The binder covers a surface made largely of loops and short strands on the target, a class I adenylate-forming enzyme family protein from Actinomycetes. Exposed tyrosines and small glycine and alanine residues lie here among charged side chains.

Target sequence: TKDADGYYTIVDRKKDLIIRGGYNVYPREVEEILYQHPAVAEAAVIGIQHAELGEEVGAAVALKPGAEVDPEELKNFVRDRLAAYKYPRSVWLVDALPKGPTGKILRRKVERSE

Starting binder, a 64-residue minibinder: PSPEERAEAIIREIRSEDPNPRAIQYTIDHFEYERARGLAVLPPAIVDENIARLRELLREKLAQ

Predicted starting complex, target first:
Amino acid sequence: TKDADGYYTIVDRKKDLIIRGGYNVYPREVEEILYQHPAVAEAAVIGIQHAELGEEVGAAVALKPGAEVDPEELKNFVRDRLAAYKYPRSVWLVDALPKGPTGKILRRKVERSE
Amino acid sequence: PSPEERAEAIIREIRSEDPNPRAIQYTIDHFEYERARGLAVLPPAIVDENIARLRELLREKLAQ
């Protein structure tokens, strides 16, 4: 992050950091836990606009071929393995995560799906 | 919402989820870590109050 000088606008902090109720949640930390679940092939953790908290933690998850898991199980998996404020309150399953020309997952293109 | 309102919302949420003592302790540890290193976005006094509230919750759960 930029020094506390504050002159330059940090236009896109949401990619590297979610601020939930004033507390830091790092998407990579949550993603790493999700990857520990045997059914998970890919995961992208993003901040979702939230009226009270500022941001909420959301996760788009693609499962391994043939795997089936309830999104609630994925929430609880993370809840059991991280501090109480960090686990995603919104988890949705996707067929595939959006990727750029290099095959890299593009968090900015991940859209919330209920 | 103000920093106080956001901090209150976090504590209210944690209480409503009825977390076990381990989850409460993890949360305290993470708040203390970020507080000690100047990483928290919230004012230090608000973080300290939230830590105190979580310690109170932990004591309640351990007394059960």

All structures and binding effects described here are computed predictions, not measurements.

Binder helix 1 runs past the target's R20, G21, E52, L53 and R89. Helix 2 lies against the target's A83 to K86, and the following loop and helix 3 gather around the target's Y23. Substitutions always refer to the binder. Each round is compared with the baseline, the best design up to that point.

## Round 1: L42Y

L42Y is expected to weaken the complex with the target. Binder L42, in the loop before helix 3, rests on the target's G22 and Y23. The tyrosine variant has no reliable pose, so its contacts cannot be read, but a large, rigid ring may be hard to fit against this turn. The baseline stays.

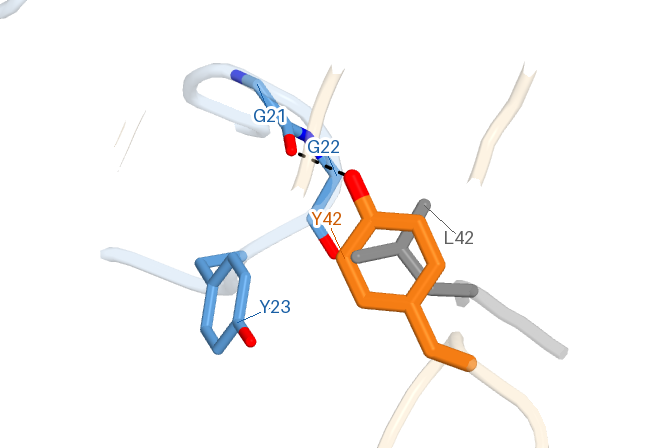
L42Y beside target G21, G22 and Y23, with the old side chain gray, the new one orange and the target's residues blue. Each close-up shows one of several predicted models, with close polar atoms joined by dashes; a bond that most other predictions lack is treated as absent in the text.

## Round 2: E13A

Where E13A is made, predicted affinity slips. Binder E13, on helix 1, forms salt bridges with the target's R20 and R89, although it also lies near the like-charged target E56. The variant cannot be placed with confidence. Alanine has neither charge nor reach, so losing the bridges probably costs more than any relief of repulsion returns. E13 is kept.

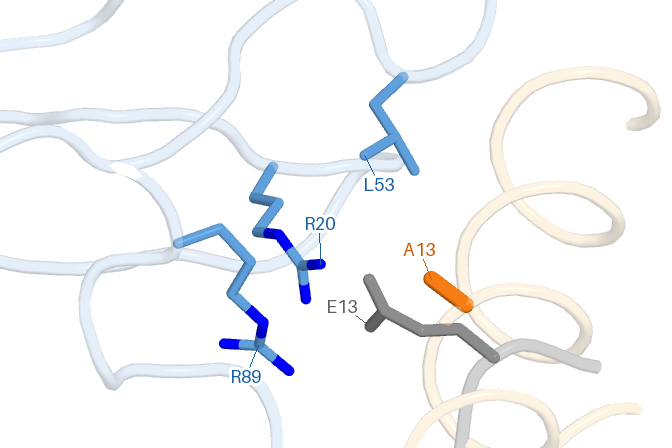
E13A with target R20, L53 and R89.

## Round 3: A7E

Here A7E is examined, and modeled binding is diminished. Binder A7, on helix 1, only grazes the target's G21, and the variant's position is uncertain. Glycine offers no charged partner, and a longer side chain may be awkward beside it. Alanine remains.

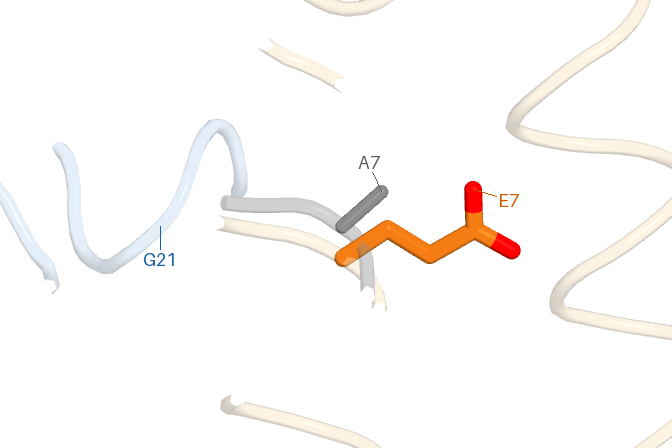
A7E next to target G21.

## Round 4: E13M

When E13M is modeled, the complex is destabilized, and no dependable pose emerges. Methionine restores the length that alanine lacks, but it cannot pair with the target's R20 and R89. This suggests that the position needs glutamate's charge as well as its size. The baseline is unchanged.

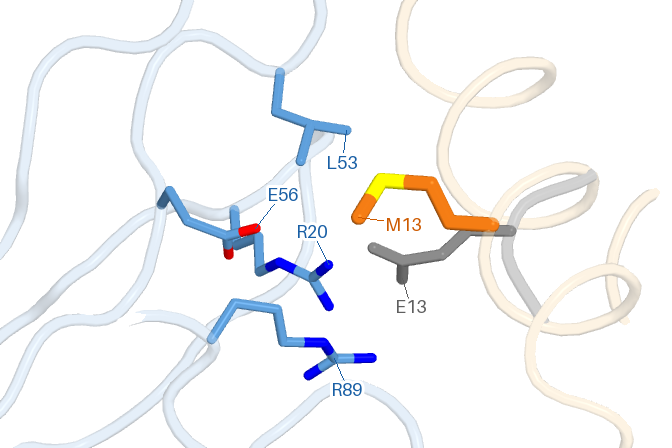
E13M among target R20, L53, E56 and R89.

## Round 5: E17D

Taken alone, the E17D variant is predicted to bind about as tightly as the baseline. Binder E17, on helix 1, hydrogen bonds through its backbone to the target's R79, hydrogen bonds to and leans on Y87, and forms a salt bridge with R89. Aspartate preserves all of this despite being a carbon shorter. With nothing gained, E17 stays.

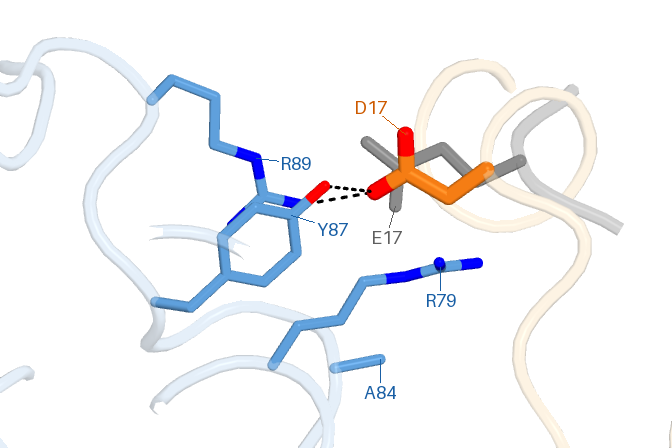
E17D with target R79, A84, Y87 and R89.

## Round 6: A7K and I46L

A7K and I46L together are expected to weaken the complex. Binder A7 brushes the target's G21, while I46, on helix 3, brushes the target's Y23. The variant has no trustworthy pose, and the two effects cannot be separated. Still, long side chains of either charge at position 7 have now appeared in poorer designs, which hints at limited room. Neither substitution is kept.

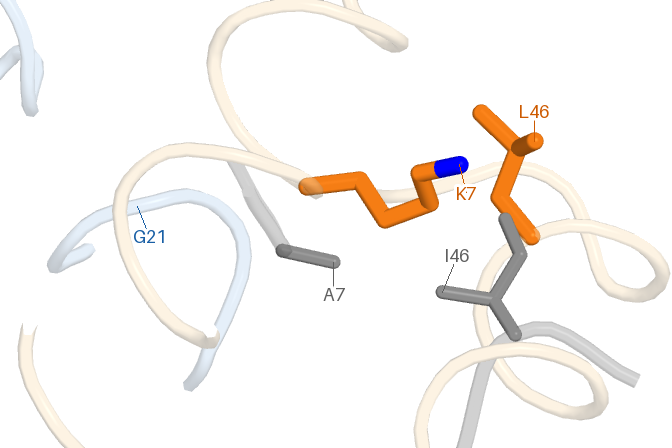
The A7K and I46L variant near target G21.

## Round 7: I10R and F31L

Where I10R and F31L are made, computed affinity drops. Binder I10, on helix 1, nestles among the target's R20, G21, Y23 and L53, and F31, on helix 2, meets the target's Y23 and Y85. The new contacts are unresolved. Arginine would bring positive charge into a largely nonpolar site beside R20, and leucine would remove an aromatic face. Either could be responsible, and both are dropped.

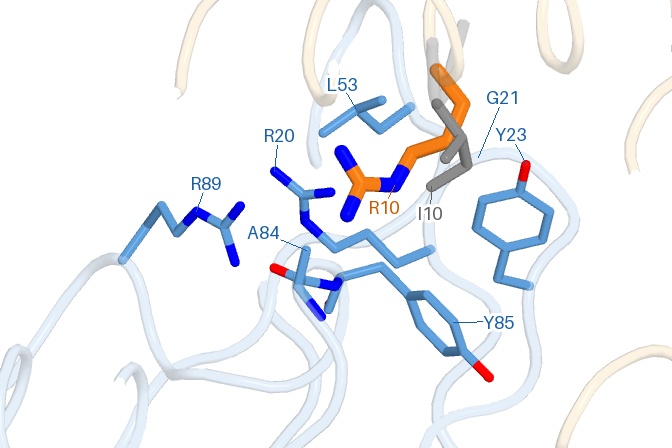
I10R surrounded by target R20, G21, Y23, L53, A84, Y85 and R89.

## Round 8: E13P

Here E13P is examined, and predicted binding is reduced, with no clear placement on the target. Proline gives up the salt bridges to the target's R20 and R89, and having no backbone NH, it may also distort helix 1. The lost charge is what it shares with alanine and methionine. Glutamate is retained.

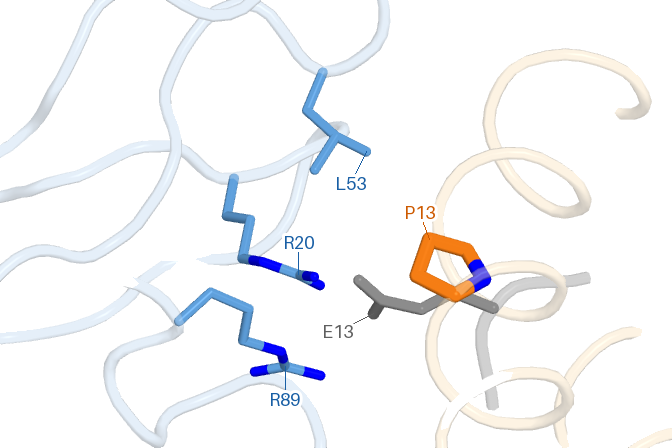
E13P facing target R20, L53 and R89.

## Round 9: E13M and L39M

When E13M and L39M are modeled together, the complex is destabilized and its pose is uncertain. Binder L39, in the loop, hydrogen bonds to the target's N24 through its backbone, which methionine could also do. E13M is already unfavorable alone, so the missing arginine pairing may be explanation enough. L39M evidently offers no rescue, and the baseline stands.

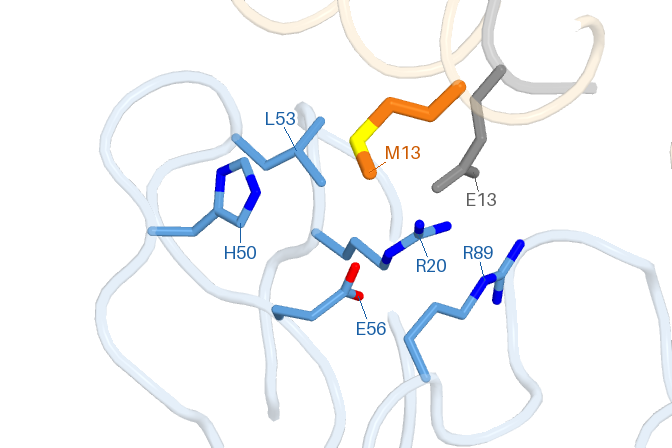
E13M with target R20, H50, L53, E56 and R89.

## Round 10: F31Y

Taken alone, the F31Y variant is expected to bind less tightly than the baseline. Binder F31 lies against the target's Y23 and Y85. Tyrosine adds only a hydroxyl, yet the variant finds no convincing pose. That group may crowd the rings or be buried without a partner. F31 stays.

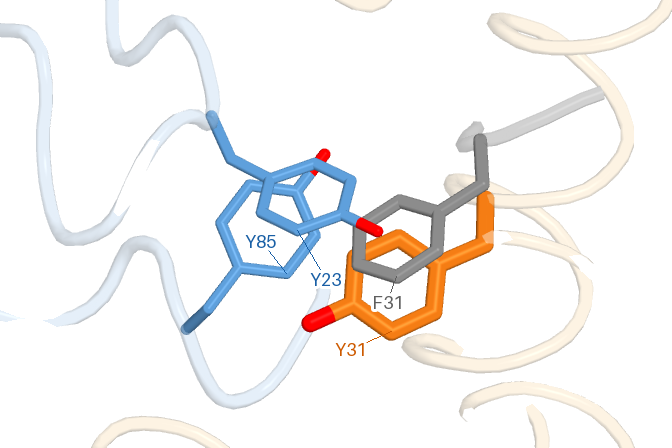
F31Y beside target Y23 and Y85.

## Round 11: R6M

R6M is expected to strengthen the complex. Binder R6, on helix 1, touches the target's G21 but forms no salt bridge. Methionine keeps that contact and also reaches the target's L53, a natural partner for a flexible nonpolar chain, which plausibly explains the gain. Nearby, binder I10 trades contact with the target's G21 for Y85. R6M enters the baseline.

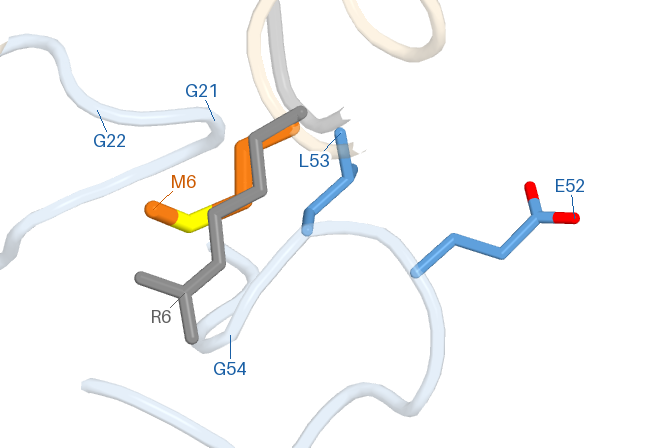
R6M with target G21, G22, E52, L53 and G54.

## Round 12: A9H and T27I

Where A9H and T27I are made, predicted affinity falls sharply. Binder A9, on helix 1, skims the target's E52 and L53. Binder T27, on helix 2, hydrogen bonds to the backbone of the target's A84 and rests on Y85. Isoleucine has no hydroxyl for that bond, and histidine adds bulk, but without a reliable pose or single variants the cause remains open. Both are discarded.

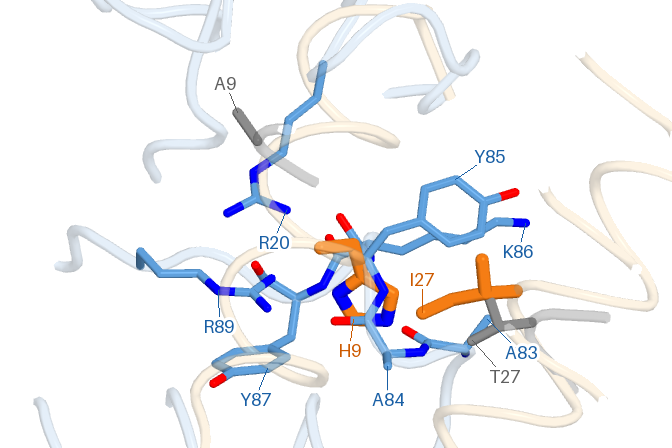
The T27I and A9H variant laid onto the earlier design's pose, with target R20, A83, A84, Y85, K86, Y87 and R89.

## Round 13: E34L

Here E34L is examined, and modeled binding is greatly diminished. Binder E34, on helix 2, lies against the target's N24 and hydrogen bonds to it. Leucine's side chain cannot make that bond, which may matter in this baseline, although the variant is too uncertainly placed to confirm it. E34 is kept.

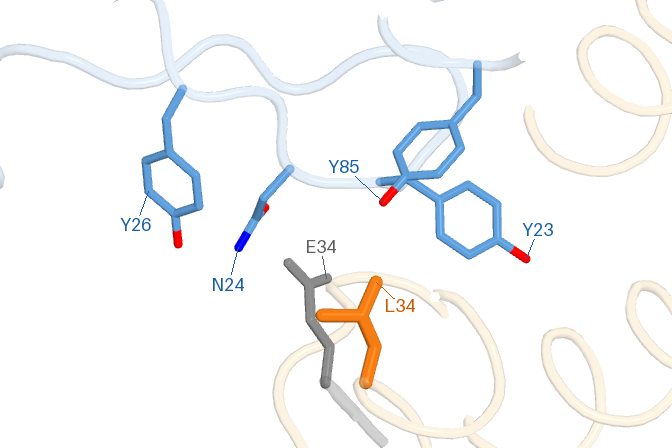
E34L near target Y23, N24, Y26 and Y85.

## Round 14: Y26A

When Y26A is modeled, the complex is strongly stabilized. Binder position 26, on helix 2, touches the target's A83 both as tyrosine and as alanine, so the contacts do not explain the gain. Possibly the smaller residue lets the helix settle more comfortably, or alanine's preference for helices helps. Y26A is carried forward.

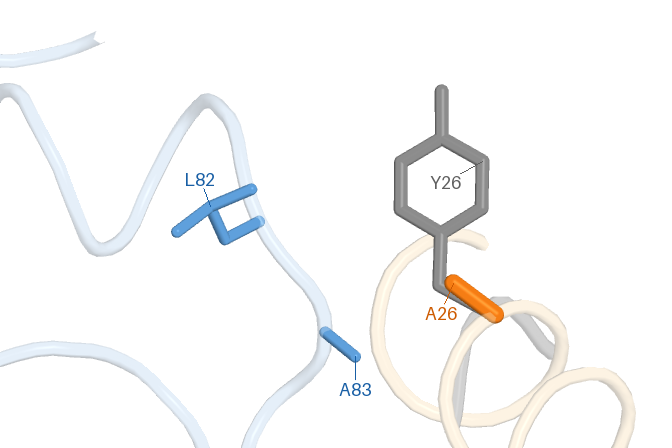
Y26A opposite target L82 and A83.

## Round 15: H30D

Taken alone, the H30D variant is predicted to bind more tightly than the baseline. Binder H30, on helix 2, contacts the target's Y85 and K86 and hydrogen bonds to the lysine. Aspartate stays against Y85 and forms a salt bridge with K86. A full negative charge probably suits the lysine better than a mostly neutral histidine does. H30D joins the baseline.

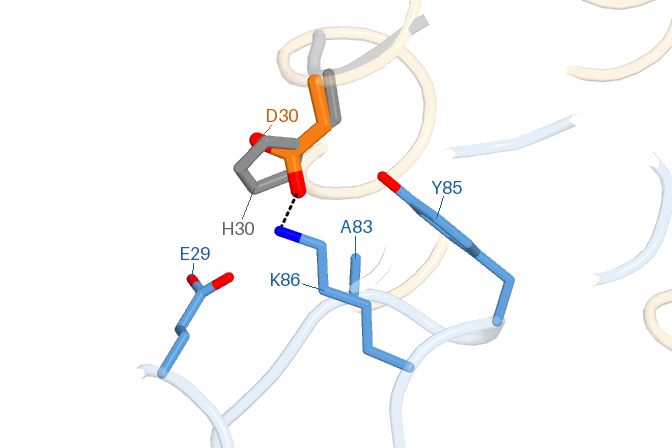
H30D with target E29, A83, Y85 and K86.

## Round 16: E17D and T27V

E17D and T27V together are expected to weaken the complex greatly. Binder D17 still engages the target's Y87, but its salt bridge moves from R89 to R79. Binder V27 touches the target's A83, A84 and Y85 while losing threonine's hydrogen bond to the A84 backbone. Contacts along helix 1 also shift, with binder I14 leaving the target's A84.

E17D alone was neutral on an earlier baseline, and both variants lacking the hydroxyl at position 27 fare badly. Suspicion therefore falls on T27V, though no round isolates it. Neither substitution is adopted.

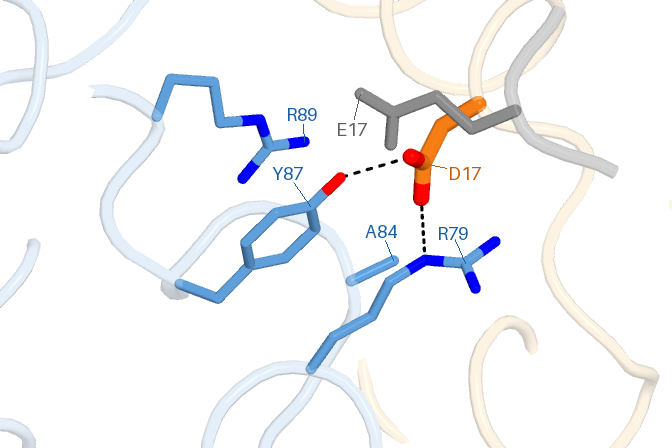
E17D among target R79, A84, Y87 and R89.

## Round 17: E34L

Where E34L is made on the present baseline, predicted affinity is roughly preserved. Leucine loses the hydrogen bond to the target's N24 and only grazes Y23 and N24, while binder D30 gains a hydrogen bond to the target's Y85. The contrast with round 13 suggests that, with Y26A and H30D in place, the interface depends less on E34. There is no clear gain, so glutamate remains.

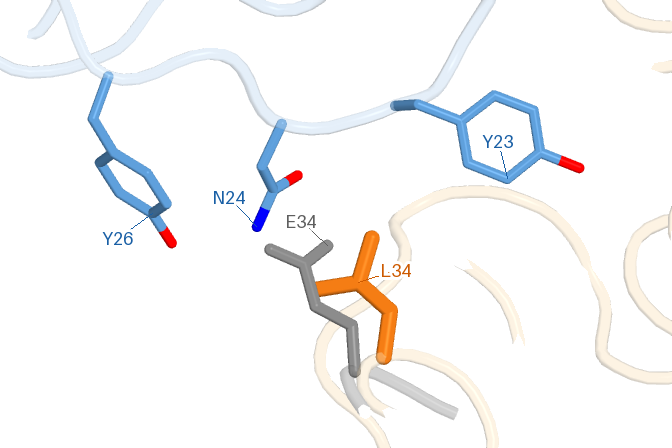
E34L alongside target Y23, N24 and Y26.

## Round 18: L42Y

Here L42Y is examined on the present baseline, and computed binding is much diminished. Tyrosine keeps leucine's contacts with the target's G22 and Y23, adds contact with G21 and hydrogen bonds to its backbone. Binder A9 also comes to rest on the target's E52. These additions do not explain the loss, though accommodating the ring may strain the loop. Extra contacts need not mean a better design, and the baseline is kept.

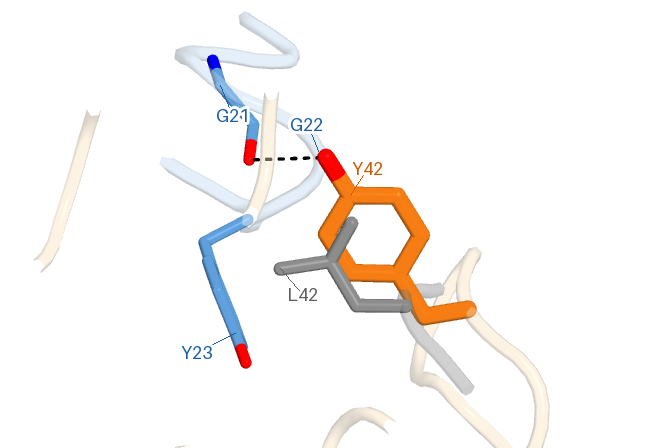
L42Y against target G21, G22 and Y23.

## Round 19: I10L and L42P

When I10L and L42P are modeled together, the complex is stabilized. Binder L10 keeps isoleucine's contacts with the target's G21, Y23 and L53, and exchanges R20 for Y85. Binder P42 sits on the target's G22 and Y23, as leucine did.

The neighboring loop engages more closely: binder A40 meets the target's Y23, and V41 forms a backbone-to-backbone hydrogen bond with the target's G22. Binder E34 now bonds to the backbone of the target's N24, while E17 no longer packs against the target's Y87. Proline may steady the loop and leucine may fit its site better, but the credit cannot be divided. Both are kept.

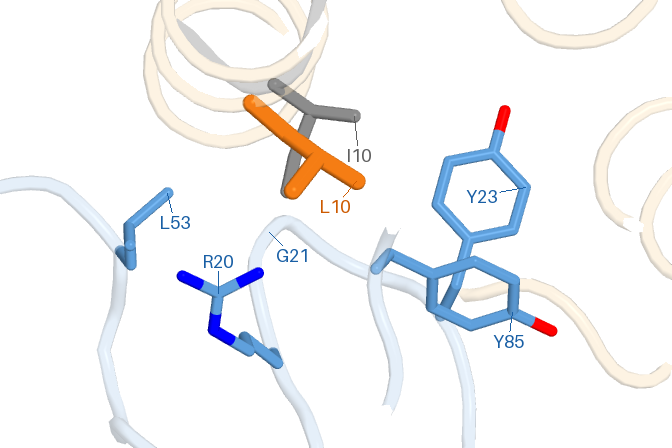
I10L among target R20, G21, Y23, L53 and Y85.

## The design and its target

The best design overall carries R6M, I10L, Y26A, H30D and L42P. It is predicted to bind far better than the starting binder, with a confidently modeled interface.

Final sequence: PSPEEMAEALIREIRSEDPNPRAIQATIDDFEYERARGLAVPPPAIVDENIARLRELLREKLAQ

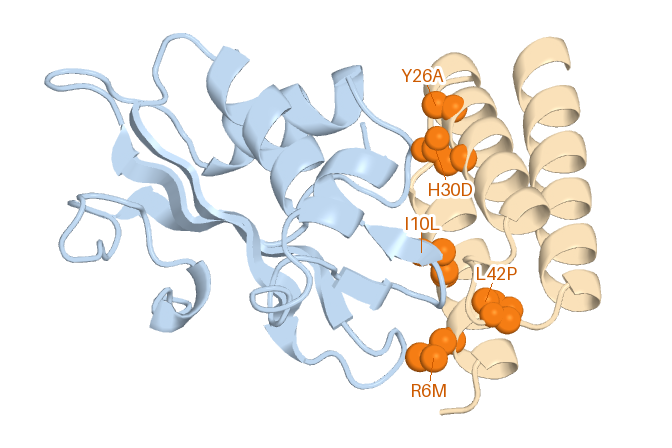
The whole final complex, with the target pale blue, the binder pale orange and side chains that differ from the start as orange spheres.

The predictions favor acidic binder residues opposite the target's basic ones: glutamate at 13 for R20 and R89, an acid at 17 for R89 and Y87, and aspartate at 30 for K86. They also favor nonpolar side chains over the target's G21, Y23, L53 and Y85, supplied by methionine at 6, leucine at 10 and phenylalanine at 31.

Against the target's A83 and A84, the models prefer a small alanine at 26 and, less certainly, threonine's hydroxyl at 27. The target's G22 and Y23 appear to suit a compact binder loop, with proline at 42 supported only in combination with I10L. The value of binder E34 depends on the rest of the design.

The changes to avoid, by these predictions, are removing the charge at 13, placing a long charged side chain at 7, and putting tyrosine at 26, 31 or 42.